The starting design was an antibody Fv set against a NIPSNAP domain-containing protein from a Gemmatimonadota bacterium, spanning a helical face and the neighboring strands. All structures and binding outcomes here were predicted by computer rather than measured. Numbering runs sequentially along each chain.

Target: MMFRIRRYQVVPSKTEAFNDFFLTRLFPVQKRYGARLVGRFQTDDGLQIMAVWVYRSFDHYREVQSLVAEDADSIAAQEYRRQELDPLFTETDESFMTSTVPMALTELSHLEA

Starting design: VH: DVQLQESGPSLVKPSQTLSLTCSVTGDSSTNDDLSWIRKFPGNRLEYMGYVDYDGAKGYNPSLKSRISITRDTSKNQYYLDLNSVTTEDTATYYCANDFGDYWGQGTLVTVSA VL: DIVLTQSPATLSVTPGNSVSLSCRASQSVEKSLHWYQQKSHESPRLLIKFSSKLASGIPSRFSGSGSGTDFTLSINSVETEDFGMYFCQQSNIRPFTFGGGTKLEIK

The two are predicted to dock like this:
Amino acid sequence: MMFRIRRYQVVPSKTEAFNDFFLTRLFPVQKRYGARLVGRFQTDDGLQIMAVWVYRSFDHYREVQSLVAEDADSIAAQEYRRQELDPLFTETDESFMTSTVPMALTELSHLEA
Amino acid sequence: DVQLQESGPSLVKPSQTLSLTCSVTGDSSTNDDLSWIRKFPGNRLEYMGYVDYDGAKGYNPSLKSRISITRDTSKNQYYLDLNSVTTEDTATYYCANDFGDYWGQGTLVTVSA
Amino acid sequence: DIVLTQSPATLSVTPGNSVSLSCRASQSVEKSLHWYQQKSHESPRLLIKFSSKLASGIPSRFSGSGSGTDFTLSINSVETEDFGMYFCQQSNIRPFTFGGGTKLEIK
Repeated sequence: MMFRIRRYQVVPSKTEAFNDFFLTRLFPVQKRYGARLVGRFQTDDGLQIMAVWVYRSFDHYREVQSLVAEDADSIAAQEYRRQELDPLFTETDESFMTSTVPMALTELSHLEA
Repeated sequence: DVQLQESGPSLVKPSQTLSLTCSVTGDSSTNDDLSWIRKFPGNRLEYMGYVDYDGAKGYNPSLKSRISITRDTSKNQYYLDLNSVTTEDTATYYCANDFGDYWGQGTLVTVSA
Repeated sequence: DIVLTQSPATLSVTPGNSVSLSCRASQSVEKSLHWYQQKSHESPRLLIKFSSKLASGIPSRFSGSGSGTDFTLSINSVETEDFGMYFCQQSNIRPFTFGGGTKLEIK
């Protein structure tokens, strides 16, 4: 398995817009082609966001992104972002990582309130 | 249709910085990364690096400390800076989308005293 | 870095005949192997993506196959506009790399 880590420094006041754009426009397309979201997190002030995606391999990631790039909903989403939402970020980076532990050691259960 | 066009100097002196611009025109419907590739005399191609639609970057380690790829979304322009050039950097430089569907025409840059 | 070895370096063919071009990777690149054509004084043109998927607008006489380390580009009934350089490129392991090319020329 290979993990894609995205980190964003968000323009002040744009956090809600970015989170809504992600959930309604980006995530459905990524999921359609087999990208799996491990989690998406923000700082308390919402100015830093981290997303963690998982793929079978780097090849799988590249195949997914090739399909996303041609998808009509993805193209429309990026046009909408460019016209209506940008600038969203002051800085962005990404890393590609592997797990240092067997996935059987990870817990993906609800925490009780 | 998307069109890419490189621009910049055709002659650069050793030890200087090579600076090129990639201008994107037409339908901006793709959300691919923008990559720089160069072709040396003798038909050897080298992938130099990319900047993605959110501004995240990745560089060929062989060019590490010398390369910078940036973008200006308001001008639909992408920039390549290559520092401390030598005659070994003489090549035709291309910008392309990451999946290779659209390429600029290429610009020959000669590094010579 | 992944080395892509293309063979033959030059391939002479009479128009109408079929040819196959080879690309061998120094380690597995799974299916992340792409083929480009480049004619004199032109930019590279994507032919095949992910080993076997025909790129948009590319004639069906072009086809690709392979996975792992051994890949083939096939051109059925070569036409005069097909002469030029052919490059393979891998996008499985960073840095991405290109093969040294095969020149397809008229016999």

On the strand side, heavy-chain Asp52 and Asp54 paired with target Arg6, and Asp54 also reached target Arg81. Heavy-chain Asp98 and Phe99 met the helix carrying target Arg62, while the light chain covered target Phe58, Asp59 and Glu63.

## Step 1: Leucines in the CDR3 loops

Heavy-chain D98L removed a salt bridge to target Arg62, and light-chain R94L replaced an arginine lying against target Phe58 and Phe96. Predicted binding was far weaker. No reliable pose emerged; leaving Arg62 without its acidic partner may have contributed.

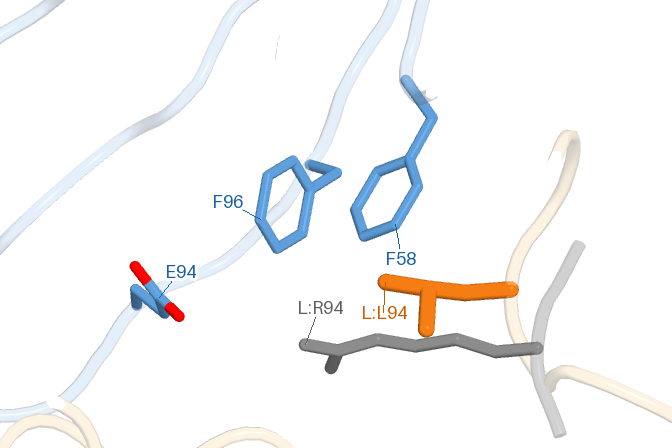
Light-chain R94L beside target Phe58, Glu94 and Phe96, with the old side chain gray, the new one orange and the target blue. The close-ups each come from a single predicted structure, whose polar contacts are dashed; the description keeps to bonds found in a majority of the models.

## Step 2: Around Arg62

Heavy-chain S29V/F99L came with light-chain K53R/S91D. Phe99 had covered target Arg62, Gln65, Ser66 and Ala69, Lys53 had paired with target Glu63, and the serines only grazed the target. The variant ranked far worse. Arg53 kept the pairing and Asp91 bridged to Arg62, but Leu99 retained only Ser66, suggesting that added charge pairing could not replace the ring's coverage.

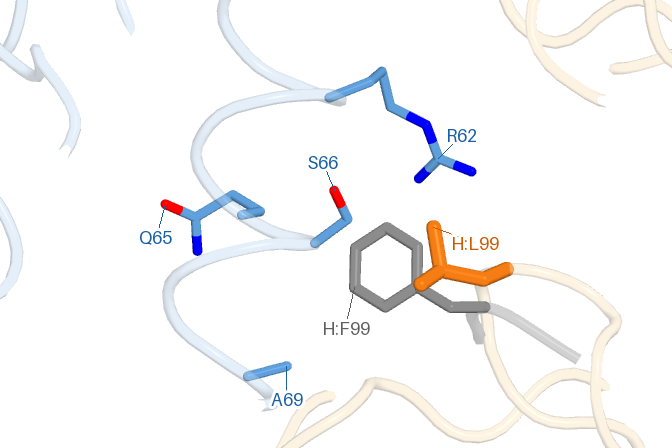
Heavy-chain F99L with target Arg62, Gln65, Ser66 and Ala69.

## Step 3: Smaller CDR-H3 residues

Heavy-chain D98G/F99L changed both the acid and the ring that met target Arg62. Computed binding went down sharply. The pose was uncertain, plausibly because charge pairing and helix packing were cut back together.

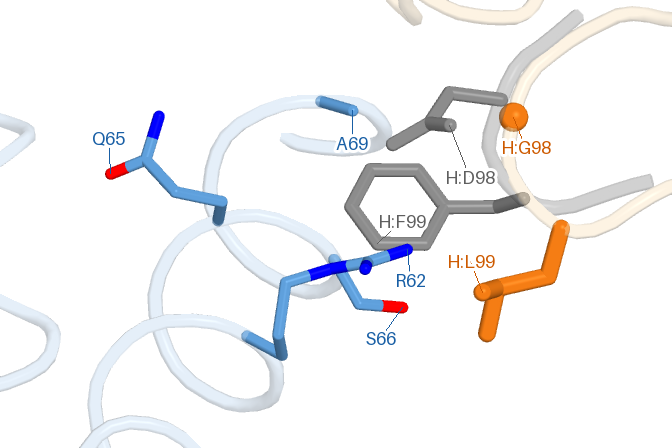
Heavy-chain D98G/F99L with target Arg62, Gln65, Ser66 and Ala69.

## Step 4: Redistributing charge

Heavy-chain Y53E/D54S altered a backbone hydrogen bonder to target Arg81 and the acid bridging target Arg6 and Arg81. Light-chain E30R/R94M altered contacts with target Ser57, Asp59, Phe58 and Phe96. Predicted affinity decreased greatly, with no dependable pose. Losing the well-connected Asp54 was a plausible cause, though not an isolated one.

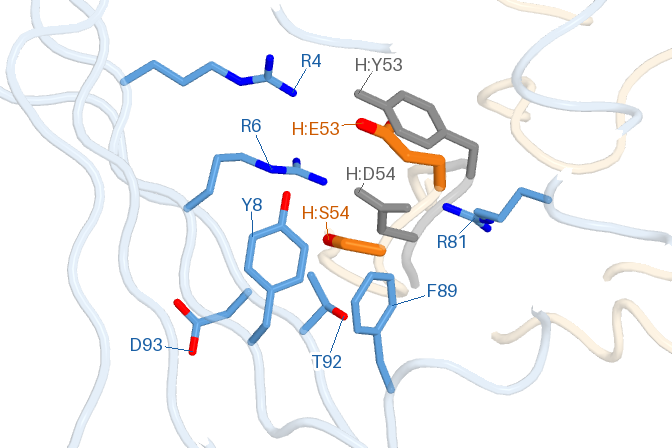
Heavy-chain Y53E/D54S, overlaid on the earlier pose, near target Arg6, Tyr8, Arg81 and Thr92.

## Step 5: Polar substitutions

Heavy-chain N31Q lengthened an amide that hydrogen-bonded to target Ser74, and light-chain K53T removed the partner of target Glu63. The pair was predicted to bind far worse. Its placement was unresolved, but threonine cannot form a salt bridge, and glutamine may have overshot Ser74.

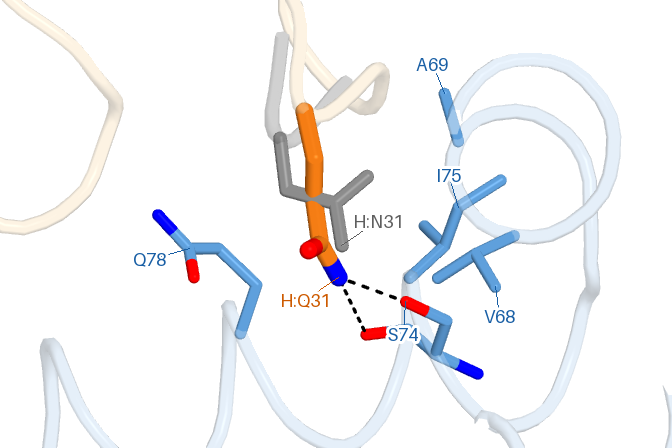
Heavy-chain N31Q near target Ala69, Ser74 and Gln78.

## Step 6: Facing Phe58 and Asp59

Light-chain S32D/F96W replaced a serine hydrogen-bonded to target Asp59 and a ring resting against target Phe58 and Arg62. It ranked far below the incumbent, without a trustworthy pose. An acid facing Asp59 probably caused repulsion, and tryptophan may have been too bulky.

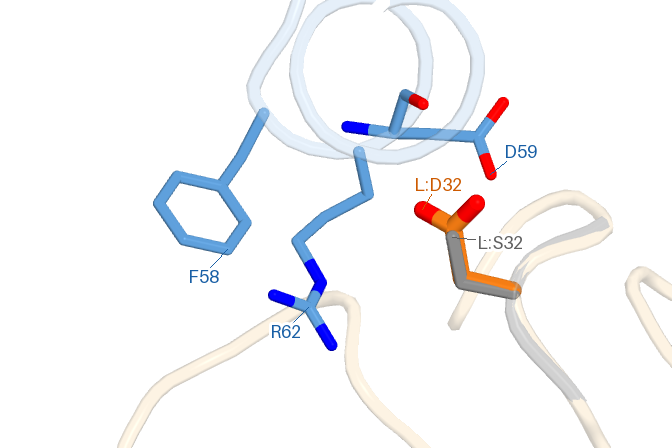
Light-chain S32D, overlaid on the earlier pose, with target Phe58, Asp59 and Arg62.

## Step 7: One ring in, one ring out

Heavy-chain D52Y replaced an acid paired with target Arg6 but close to target Glu94. Light-chain F50T replaced a ring spanning target Arg62, Glu63 and Ser66. Predicted binding was much weaker, and no pose was convincing. Any relief of repulsion was presumably outweighed by lost pairing and packing.

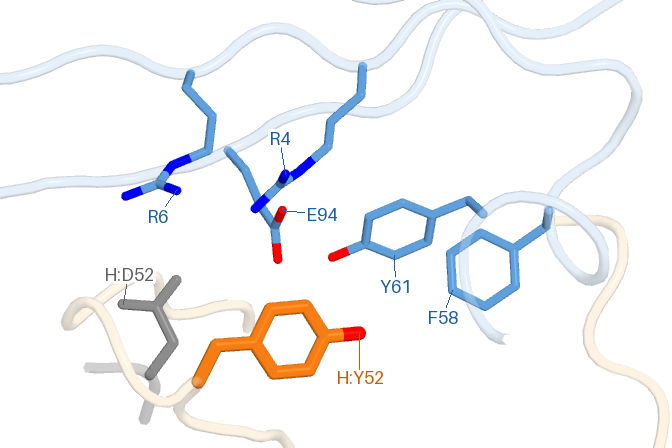
Heavy-chain D52Y near target Arg4, Arg6 and Glu94.

## Step 8: Added bulk

Heavy-chain S28D/A56L/F99W came with light-chain V29T. Ala56 had sat against target Thr92, Asp93 and Glu94, and Phe99 against the Arg62 helix; the others made only glancing contact. Computed binding fell steeply. The complex was poorly defined, so crowding by Leu56 or Trp99 remained only a guess.

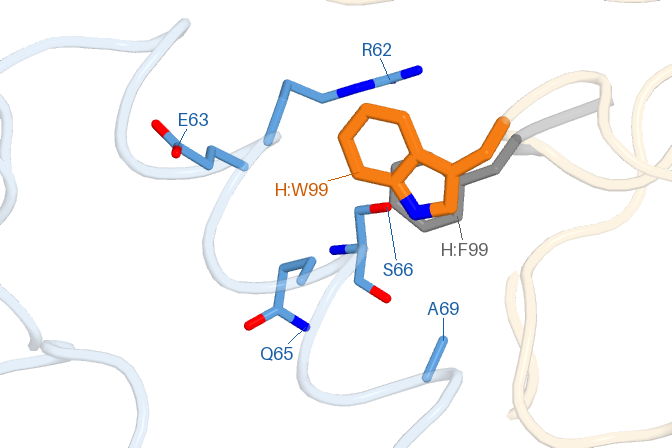
Heavy-chain F99W with target Arg62, Gln65, Ser66 and Ala69.

## Step 9: The light chain and the target's acids

Light-chain K31H/S32H/K49E/N92F altered Lys49, which paired with target Glu70, and residues around target Asp59, where Ser32 and Asn92 made hydrogen bonds. The variant ranked far worse and gave no credible pose. Glu49 may have repelled Glu70, while the rings may have crowded Asp59.

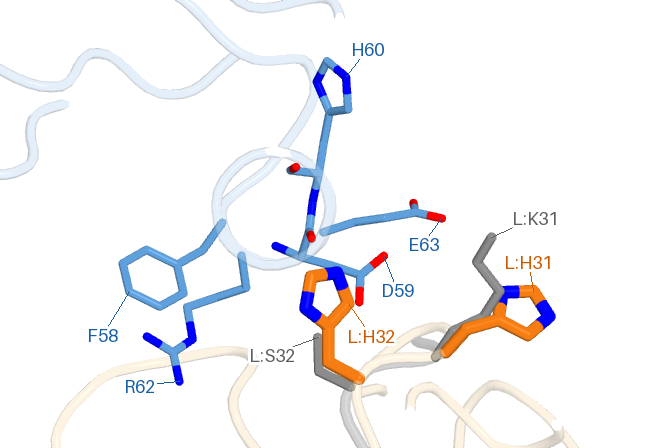
Light-chain K31H/S32H, overlaid on the earlier pose, near target Asp59, Arg62 and Glu63.

## Step 10: Mostly peripheral positions

Heavy-chain S28Y/G100R joined light-chain S32T/I93G. Of the old residues, only Ser32 had a firm contact, hydrogen-bonding to target Asp59. Predicted affinity increased, and this became the incumbent. Thr32 kept that bonding and also touched target Arg62, while Arg100 reached target Ala69; Tyr28 and Gly93 made no stable contact. Extending the interface while preserving its polar contacts probably helped, though no change could be credited alone.

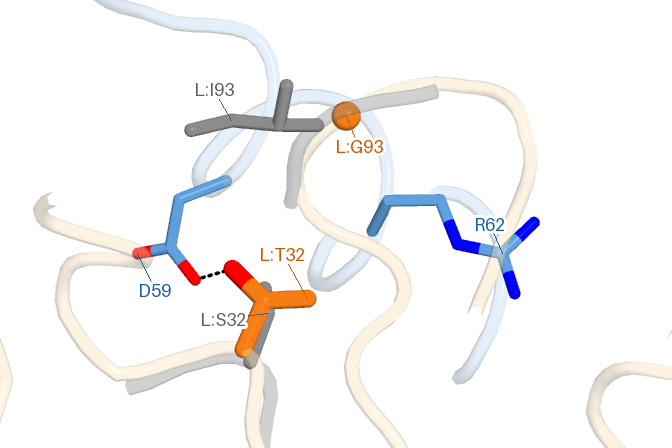
Light-chain S32T/I93G with target Asp59 and Arg62.

## Step 11: A longer acid and a tyrosine

Heavy-chain D33E/G58Y changed residues with no persistent target contact. The variant was predicted to bind better and was carried forward. Glu33 formed a salt bridge with target Arg62, while Tyr58 stayed clear of the target. Glutamate's extra reach was the likelier explanation, although neighboring contacts also shifted.

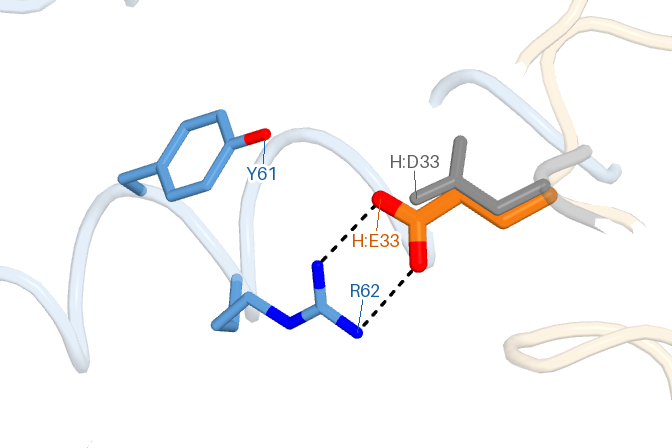
Heavy-chain D33E with target Tyr61 and Arg62.

## Step 12: Moving an acid between chains

Heavy-chain N31S/E33D accompanied light-chain S91D/R94Y. Asn31 had hydrogen-bonded to target Ser74 and Gln78, Glu33 had paired with target Arg62, Ser91 had brushed it, and Arg94 had lain against target Phe58 and Phe96. Computed binding went down. Asp91 took up a bridge to Arg62 and Tyr94 kept the packing, but Asp33 fell out of contact and Ser31 lost the hydrogen bonds. Those losses apparently outweighed the new bridge.

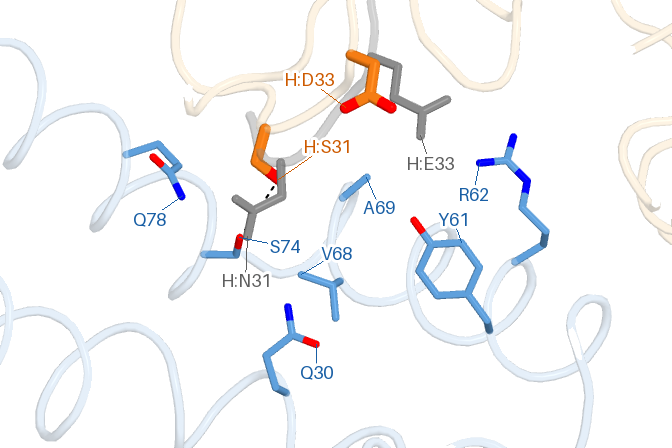
Heavy-chain N31S/E33D near target Arg62, Ser74 and Gln78.

## Step 13: Histidines

Heavy-chain T30H/F99H replaced a threonine skimming target Ala69 and Gln78 and the phenylalanine covering the Arg62 helix. The result ranked worse. His30 reached target Arg82, but His99, like leucine earlier, held only target Ser66. The smaller, more polar ring seemed a poor match for this surface.

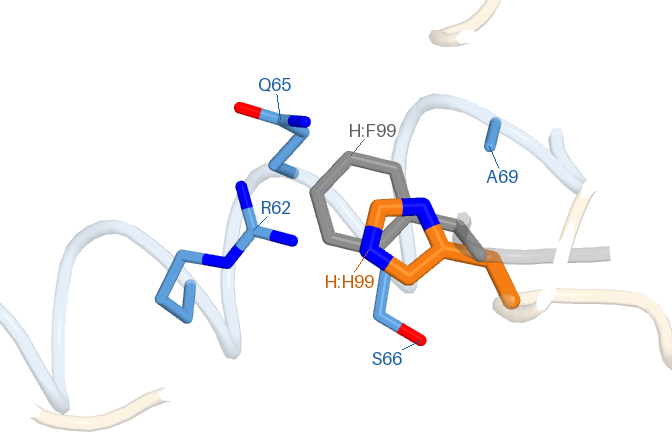
Heavy-chain F99H with target Arg62, Gln65, Ser66 and Ala69.

## Step 14: Along the helices

Heavy-chain S29T/N31F/R100K came with light-chain F50Y. In the incumbent, Ser29 hydrogen-bonded to the backbone of target Glu79, Asn31 to target Ser74 and Gln78, Arg100 touched target Ala69, and Phe50 covered target Arg62, Glu63 and Ser66. Predicted affinity decreased sharply. Phe31 lost steady contact, the other new residues only grazed the target, and the bridge from heavy-chain Asp98 to Arg62 disappeared. This suggested a general loosening of the fit.

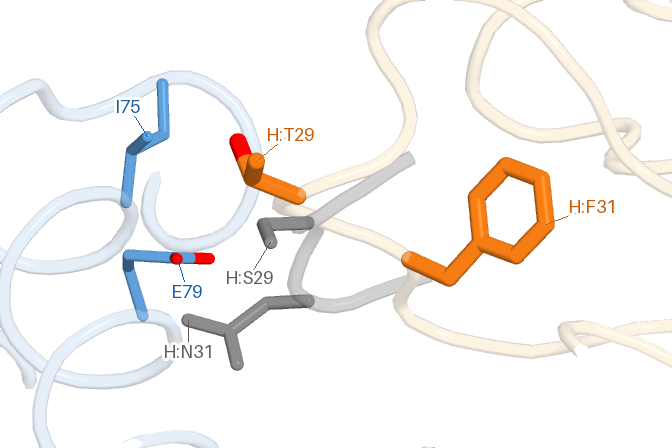
Heavy-chain S29T/N31F near target Ile75 and Glu79, with the old binder overlaid on the new pose.

## Step 15: The light-chain rim

Light-chain K31S/A55E changed a lysine that skimmed target Asp59 and an alanine without lasting contact. Predicted binding was stronger, making this the incumbent. Ser31 still only skimmed Asp59, and Glu55 sat near the like-charged target Glu70, so local contacts did not explain the gain. Elsewhere, heavy-chain Asp27 gained contact with target Ile75, and heavy-chain Ser29 with target Ala69.

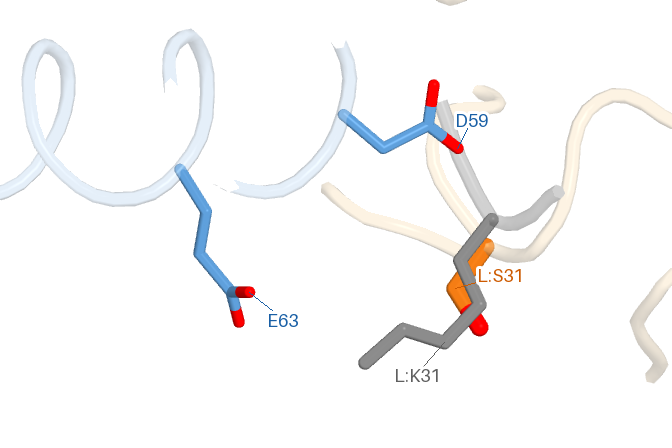
Light-chain K31S with target Asp59 and Glu63.

## Step 16: Flexible side chains

Heavy-chain S29E replaced a serine now hydrogen-bonded to target Ser74 and the Ala69 backbone. Light-chain F96M replaced the ring against target Phe58 and Arg62. The variant ranked far worse. Glu29 made no stable contact, its loop neighbors lost packing, and Met96 kept only Arg62. The longer acid may have displaced CDR-H1.

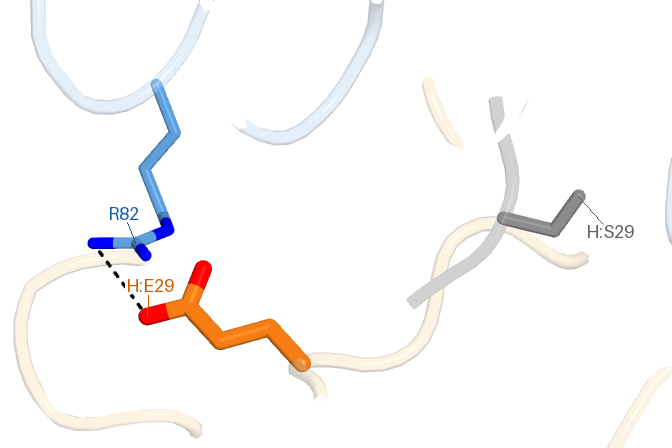
Heavy-chain S29E near target Arg82, with the old binder overlaid on the new pose.

## Step 17: Branched residues

Heavy-chain T30I/Y53T changed residues that bore hydroxyls. Thr30 had hydrogen-bonded to target Ser74 and touched target Leu26 and Gln78; Tyr53 had lain along target Gln78, Arg81 and Arg82, hydrogen-bonding to Arg82 and Asp86. Computed binding went down. Ile30 lost contact and Thr53 made only a backbone hydrogen bond to Arg81, probably because isoleucine lacked the hydroxyl and threonine the reach.

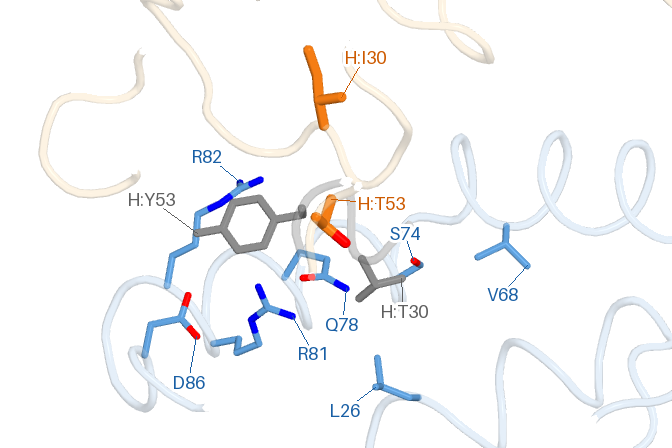
Heavy-chain T30I/Y53T near target Leu26, Ser74, Gln78, Arg81, Arg82 and Asp86.

## The final design

The best design, from step 15, carried heavy-chain S28Y/D33E/G58Y/G100R and light-chain K31S/S32T/A55E/I93G. It ranked far better than the start, with a confidently predicted interface.

Final design: VH: DVQLQESGPSLVKPSQTLSLTCSVTGDYSTNDELSWIRKFPGNRLEYMGYVDYDGAKYYNPSLKSRISITRDTSKNQYYLDLNSVTTEDTATYYCANDFRDYWGQGTLVTVSA VL: DIVLTQSPATLSVTPGNSVSLSCRASQSVESTLHWYQQKSHESPRLLIKFSSKLESGIPSRFSGSGSGTDFTLSINSVETEDFGMYFCQQSNGRPFTFGGGTKLEIK

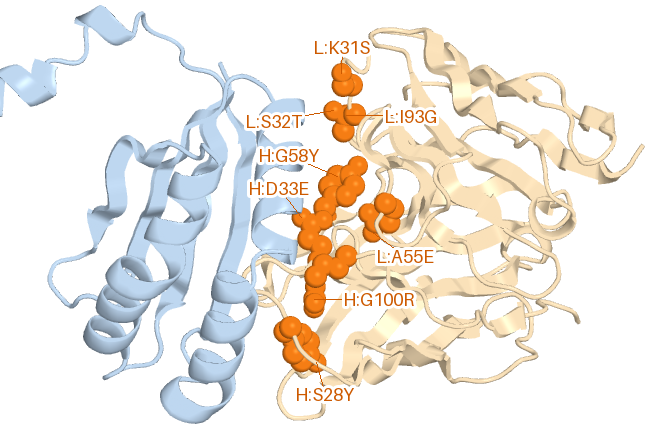
The final complex, with the target pale blue, the binder pale orange and side chains differing from the start as orange spheres.

## What the predictions favor

Because changes were always combined, these preferences are inferences. The predictions favored surrounding target Arg62 with acids at heavy-chain 33 and 98, glutamate supplying the reach at 33, and phenylalanines at heavy-chain 99 and light-chain 50 and 96. They also favored heavy-chain Asp52 and Asp54 facing target Arg6, with Asp54 and Tyr53 engaging target Arg81.

Around target Ala69 and Ser74, the preferred residues were small hydrogen bonders: heavy-chain Ser29, Thr30 and Asn31. Target Asp59 suited a small hydroxyl at light-chain 32, target Glu63 a base at light-chain 53, and target Phe58 and Phe96 the long side chain of light-chain Arg94.

The changes to avoid were replacing the central phenylalanines, stripping salt bridges, enlarging heavy-chain 29 to 31, and putting an acid or ring at light-chain 32. Predicted gains came mostly from changing positions that had made little contact while preserving the established ones.